Designing a minibinder against an Anaerolineales phosphoribulokinase/uridine kinase domain protein

How can a small helical protein fit a surface where charged and nonpolar groups lie side by side? The target, a phosphoribulokinase/uridine kinase domain-containing protein from an Anaerolineales bacterium, presents acidic Asp40 and basic Arg71, Arg122 and Arg129 among Phe43, Pro45, Phe64 and Tyr131. A binder must cover nonpolar surface without stranding polar groups. All structures and outcomes here are a structural model's predictions, plausible but untested by experiment.

Target sequence: MKKHLFIGIGGGTGSGKSTIAAEVVRRLEASCRVHLIHQDQFFKPVDQLPTFYSDYHQAPRPDFNRPDSFRVEAMVAHCTAVFGYDVAILEGILALYYPALRQLMDIKCYIDTPLEEMLIRRTERNLARGYGGPFAEIAHYNLECVTPQHQRYNLPTRRFANFIISNGLHEEGEREEAVGRLCGMIMRKIGD

Starting binder, 64 residues: RGFSFTEDELEELAQELLPVAKSGSDAEFETAAAEAFRRFAPEQFSEENGRDLAYLIYARIFYQ

This is the structural model for those sequences.
Amino acid sequence: MKKHLFIGIGGGTGSGKSTIAAEVVRRLEASCRVHLIHQDQFFKPVDQLPTFYSDYHQAPRPDFNRPDSFRVEAMVAHCTAVFGYDVAILEGILALYYPALRQLMDIKCYIDTPLEEMLIRRTERNLARGYGGPFAEIAHYNLECVTPQHQRYNLPTRRFANFIISNGLHEEGEREEAVGRLCGMIMRKIGD
Amino acid sequence: RGFSFTEDELEELAQELLPVAKSGSDAEFETAAAEAFRRFAPEQFSEENGRDLAYLIYARIFYQ
Repeated sequence: MKKHLFIGIGGGTGSGKSTIAAEVVRRLEASCRVHLIHQDQFFKPVDQLPTFYSDYHQAPRPDFNRPDSFRVEAMVAHCTAVFGYDVAILEGILALYYPALRQLMDIKCYIDTPLEEMLIRRTERNLARGYGGPFAEIAHYNLECVTPQHQRYNLPTRRFANFIISNGLHEEGEREEAVGRLCGMIMRKIGD
Repeated sequence: RGFSFTEDELEELAQELLPVAKSGSDAEFETAAAEAFRRFAPEQFSEENGRDLAYLIYARIFYQ
């Protein structure tokens, strides 16, 4: 029994996935009931997260970038139980990783941004907002955790996407056009 | 049940909670996050949703 269209939006940290998800919601909400789910709300408590060894800190540090960083059963149960909306959107770095979530999705979107640009955007945002600590801490976390886990777990999920949005430098026009096409596809599928 | 906040709302909450995230205990942070949630969207609040918000905001501040 189909009750709503379910969309997954994946991509790396700093890829623009959250901004694009928010823009999709903004464009659709005048026309239909939209529910946005942030995958990050399903992170495990810090003391239950997997760890990686940080050479910079000379110690184990929490890893927020693995499939087992999330409370998977709770996340799947939440997404399965959604009702009362025309559209539900799950956005997150590993939104497309789990088969149980992919089985719910009518559209699987991946925000395709070059790794170097994602790391720069993440660093600039965190420094500007006072997040992540001083530059050295942000940069070493990029090298020791974000990059290897992105390459290992996130980037391979691009293969599951049936809709790709390019969001690299100099691609603002392509991004805007692709967002428009995604919203158009969503509206047509709701009509089905 | 879960909760639904916009990206702007999450950023506003993160900036509000940033001082207690940096200087407070984990328990103080979770309490502050629940209080902010109750004020911001009382109709969406539950103890579980408050903890989920705390985990989300903590990750945003320190690890994303």

The binder meets the target through its first and third helices and its terminal loops. Each step mutates the running best and is compared with it.

1. L53F and Y55R, both in the third helix, are together expected to help. Position 53 has no lasting target contact before or after. Tyr55 lies against the target's Pro45 and Arg71; Arg55 keeps the Pro45 contact but brings a like charge near Arg71. These contacts do not explain the gain, and neither mutation can be credited alone. Both are carried forward.

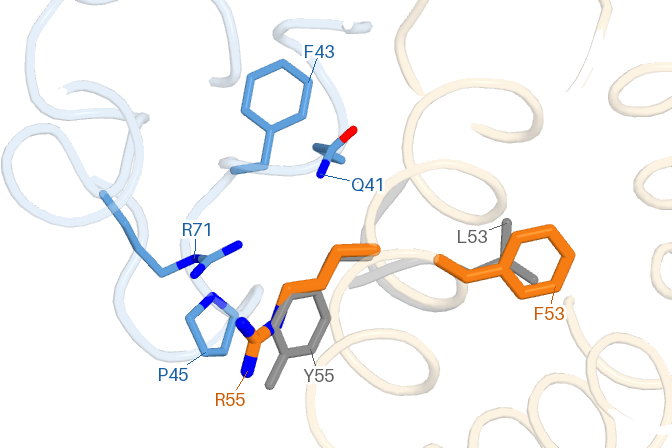
Y55R and L53F near the target's Gln41, Phe43, Pro45 and Arg71, with old side chains gray, new ones orange and target residues blue. Each close-up shows one of several predicted models, with close polar atoms joined by dashes; the description keeps to bonds found in a majority of the models.

2. For R1F with R55W, the predicted effect is strongly negative. At the N-terminus, Phe1 rests on the target's His78, where Arg1 only grazed Tyr85. Trp55 covers the target's Pro45 and Val46 and removes the like-charge pairing with Arg71. The contacts look favorable and leave the loss unexplained. Both mutations are dropped.

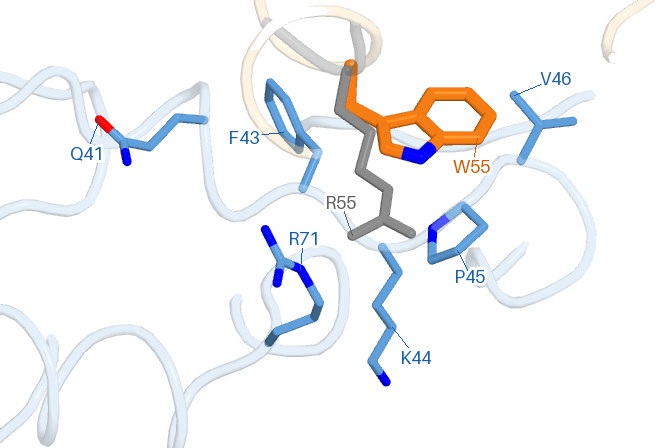
R55W beside the target's Gln41, Phe43, Pro45, Val46 and Arg71.

3. E7V and L10K, in the first helix, are expected to hurt. Val7 settles against the target's Ser18, which Glu7 only brushed. Lys10 keeps leucine's contact with the target's His38 and adds a salt bridge to Glu91. That bridge may not repay the cost of drawing lysine out of water, though Val7 could also be responsible. Neither is kept.

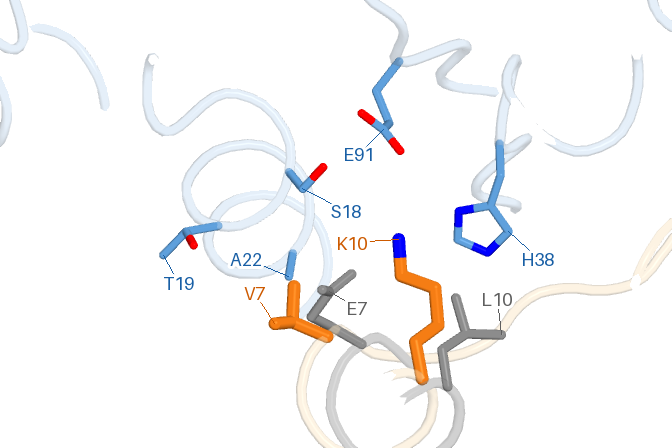
E7V and L10K with the target's Ser18, Ala22, His38 and Glu91.

4. R60P with Y63F has a strongly negative predicted effect, and the model can no longer place the binder reliably. Before mutation, Arg60 lies on the target's Tyr131 near Arg129, and Tyr63 lies against its Phe64 and Tyr141. Proline lacks a backbone NH and may disrupt the third helix, but the loss of tyrosine's hydroxyl could contribute. The pair is discarded.

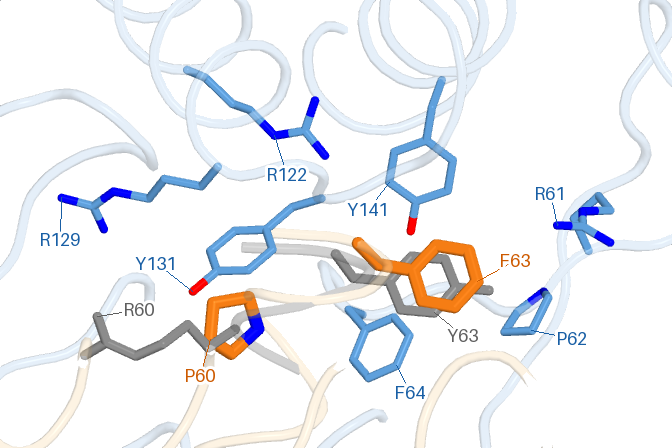
R60P and Y63F among the target's Phe64, Arg122, Arg129, Tyr131 and Tyr141.

5. The predicted effect of D26E and Q64G is positive. In the second helix, Asp26 has no steady partner, whereas Glu26 approaches the like charge of the target's Asp47. At the C-terminus, glycine gives up glutamine's hydrogen bond to the target's Asp40 and only skims Thr13, Arg122, Arg125 and Asn126. Meanwhile the binder's Tyr63 gains packing against Arg122 and a backbone hydrogen bond to Asn126. A smaller terminus may let Tyr63 seat better, although the two mutations are not separated. Both join the running best.

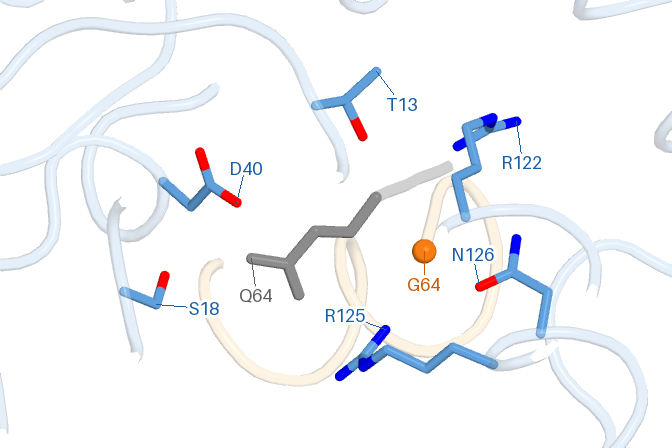
Q64G near the target's Thr13, Asp40, Arg122, Arg125 and Asn126.

6. G2Y, in the N-terminal loop, is expected to make little difference. Glycine hardly reaches the target's His78, while tyrosine lies against His35, His78, Val82 and Tyr85 and hydrogen-bonds to the backbone of Ala81 and Phe83. Ordering a flexible end may cost as much as these contacts return. Gly2 stays.

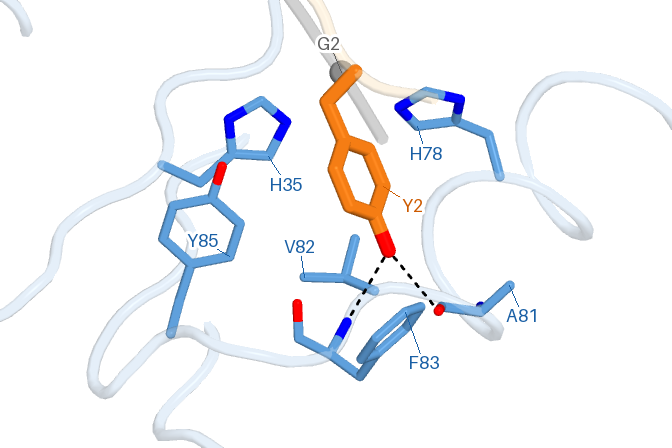
G2Y with the target's His35, His78, Ala81, Val82, Phe83 and Tyr85.

7. Together, D52A and I61S in the third helix are expected to hurt. Ala52 still touches the target's Gln41 but loses aspartate's hydrogen bond to it and the salt bridge to Arg71. Ser61 retains the backbone hydrogen bond to the target's Gly132 but gives up isoleucine's packing against Tyr131. Either loss could account for the result, and both mutations are rejected.

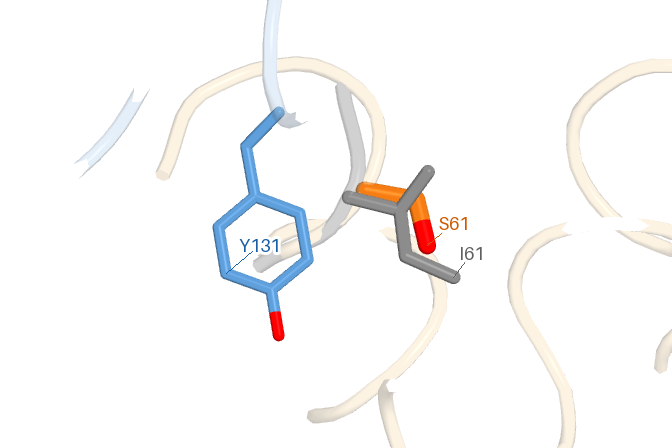
I61S beside the target's Tyr131.

8. R1W with A14W is expected to hurt greatly, leaving no dependable model of the complex. In the running best, Arg1 rests on the target's Phe83, and Ala14 in the first helix just reaches Tyr131. There may be no room for tryptophan at 14, but the change at position 1 cannot be excluded. Neither is retained.

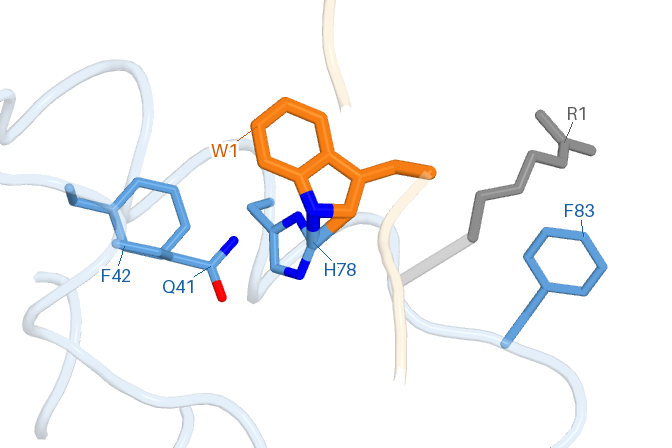
R1W near the target's Gln41, Phe42, His78 and Phe83.

9. A59R, in the third helix, has a negative predicted effect. Alanine sits against the target's Phe43; arginine also reaches Phe64 and forms a salt bridge with Asp40. The binder's Tyr63, however, loses its contacts with the target's Asn65 and Arg122. The large guanidinium group may cost more to accommodate than the bridge returns. Ala59 remains.

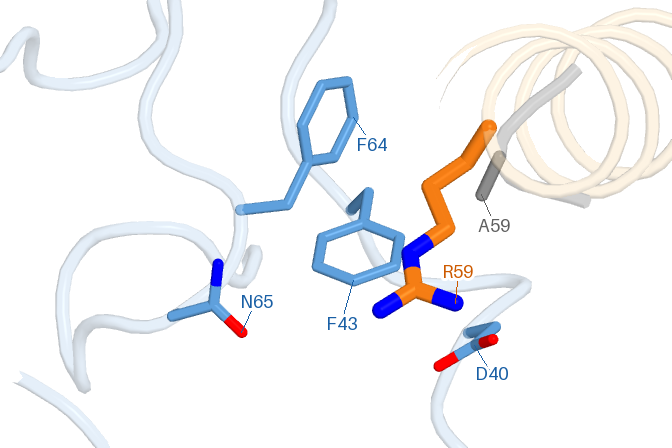
A59R with the target's Asp40, Phe43, Phe64 and Asn65.

10. For L18Q and L56F, the predicted effect is negative and large. Gln18, in the first helix, keeps leucine's contact with the target's Tyr131, touches Gly130 and hydrogen-bonds to the Arg129 backbone. Phe56, in the third, meets the same target residues as leucine: His38, Asp40 and Gln41. The binder's Tyr63 again loses Asn65 and Arg122. A bulkier ring at 56 may shift the helix, but the blame cannot be apportioned. Both are set aside.

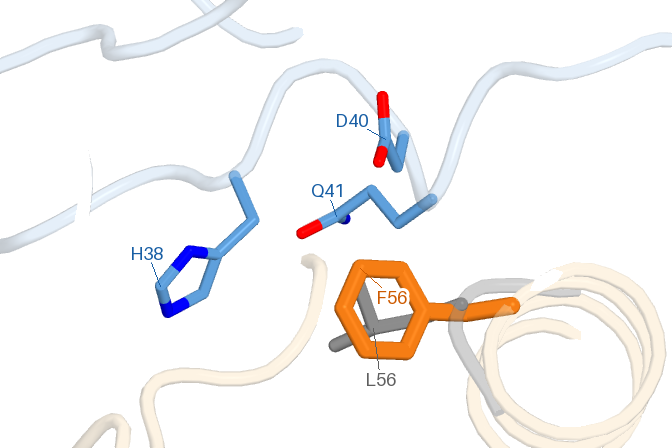
L56F against the target's His38, Asp40 and Gln41.

11. A59K is expected neither to help nor to hurt. Lysine keeps alanine's contact with the target's Phe43 and adds Phe64, but approaches the like charge of Arg122. The binder's Tyr63 loses the same contacts as in step 9, so that loss alone cannot explain arginine's penalty. Lysine's slimmer tip may simply fit more easily. Alanine is retained.

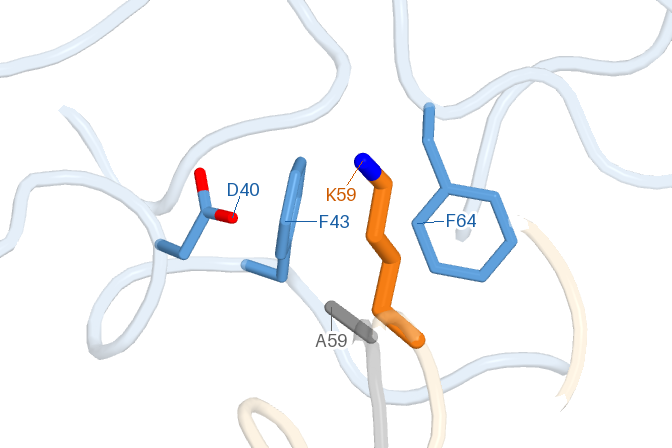
A59K with the target's Asp40, Phe43 and Phe64.

12. The predicted effect of R55G is negative. Glycine removes the like charge near the target's Arg71, but also the packing against Pro45, and the binder's Leu56 loses contact with the target's His38. Arginine's hydrocarbon stem and helix-forming tendency probably outweigh its awkward charge, and Arg55 is kept.

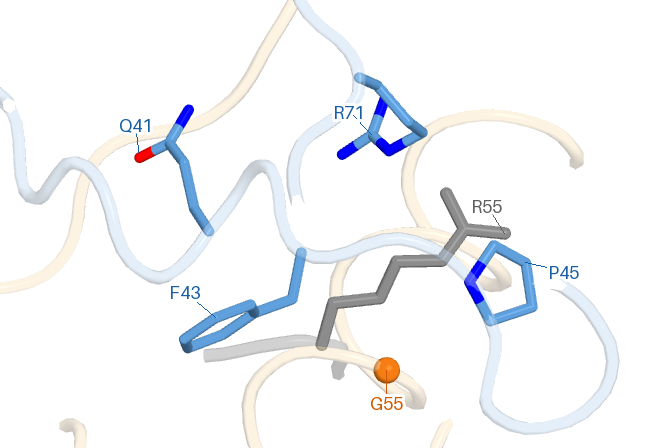
R55G near the target's Gln41, Phe43, Pro45 and Arg71.

13. F3L, in the N-terminal loop, is expected to hurt. Both side chains lie against the target's Gln41, and the binder's Phe5 even gains a backbone hydrogen bond to the target's His38. The contacts offer no clear cause, though a flat ring may cover glutamine better than leucine can. Phe3 stays.

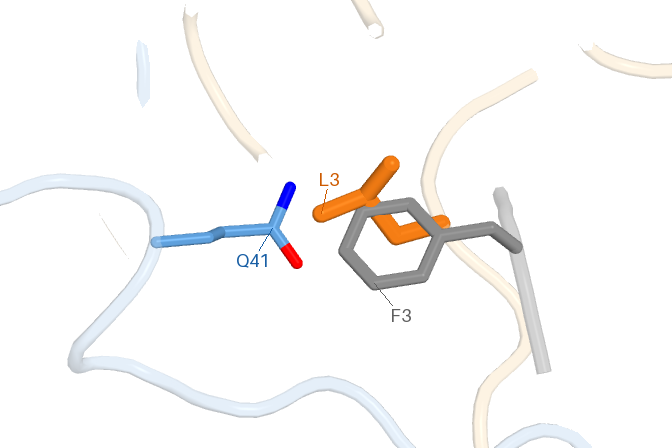
F3L beside the target's Gln41.

14. With G2Y and A27E, the predicted effect is neutral. Tyr2 replaces glycine's glancing contact with packing against the target's His35 and His78 and a hydrogen bond to the Ala81 backbone. Position 27, in the second helix, has no steady target contact as either residue. As in step 6, the added contacts bring no evident benefit, and neither mutation is adopted.

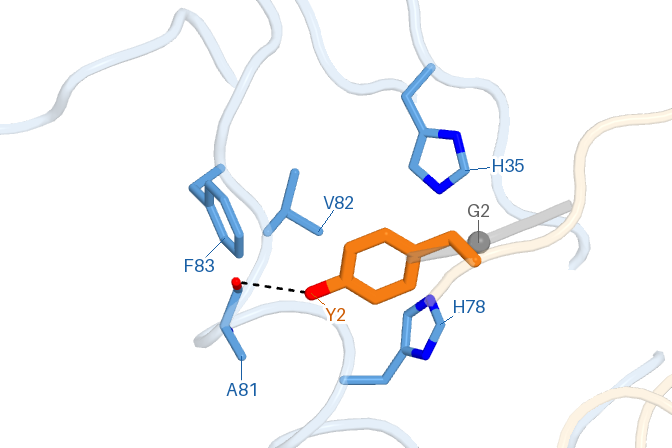
G2Y with the target's His35, His78, Ala81, Val82 and Phe83.

15. L18N is expected to help. Asparagine preserves leucine's packing against the target's Tyr131 and adds a hydrogen bond to the Gly130 backbone. Its short amide appears to suit this loop, satisfying a backbone group while still covering the ring. The longer Gln18 of step 10 bonds to Arg129 instead, but its pairing with L56F prevents a direct comparison. Asn18 is carried forward.

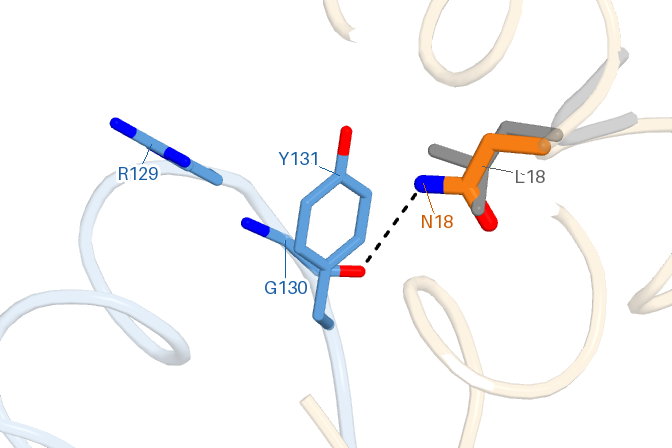
L18N with the target's Arg129, Gly130 and Tyr131.

The best design overall carries L18N, D26E, L53F, Y55R and Q64G, and its predicted advantage over the start is large. In its confidently modelled interface, Glu26 touches the target's Pro45 and hydrogen-bonds to the Val46 backbone, while the backbone of Gly64 bonds to the target's Arg125.

Final binder: RGFSFTEDELEELAQELNPVAKSGSEAEFETAAAEAFRRFAPEQFSEENGRDFARLIYARIFYG

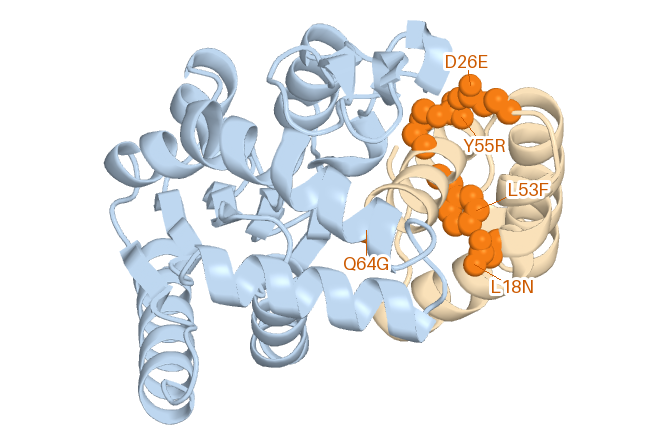
The final complex, with the target pale blue, the binder pale orange and side chains that differ from the start as orange spheres.

The predictions favor a binder that combines packing with hydrogen bonds along the target's loop from Arg129 to Gly132. Glu11 pairs with Arg129, Gln15 and Lys22 bond to the loop's backbone, a short amide at 18 does both jobs, and Ile61 supplies nonpolar cover for Tyr131.

Across the rest of the site, they favor an aromatic ring at binder position 3 against Gln41, leucines at 10 and 56 against His38, an acid at 52 facing Arg71, and a long side chain at 55 over Pro45. Alanine suffices at 59, and Tyr63 lies among the target's Phe43, Phe64 and Tyr141, followed by a small terminal residue. Of these, only positions 3, 55 and 59 are tested singly.

The predictions argue against leucine at 3, glycine at 55 and arginine at 59. On the weaker evidence of paired mutations, they also discourage proline at 60 and large rings at 1, 14, 55 and 56. Extra contacts at position 2 bring no predicted gain, and a new salt bridge is not in itself a sign of a better design.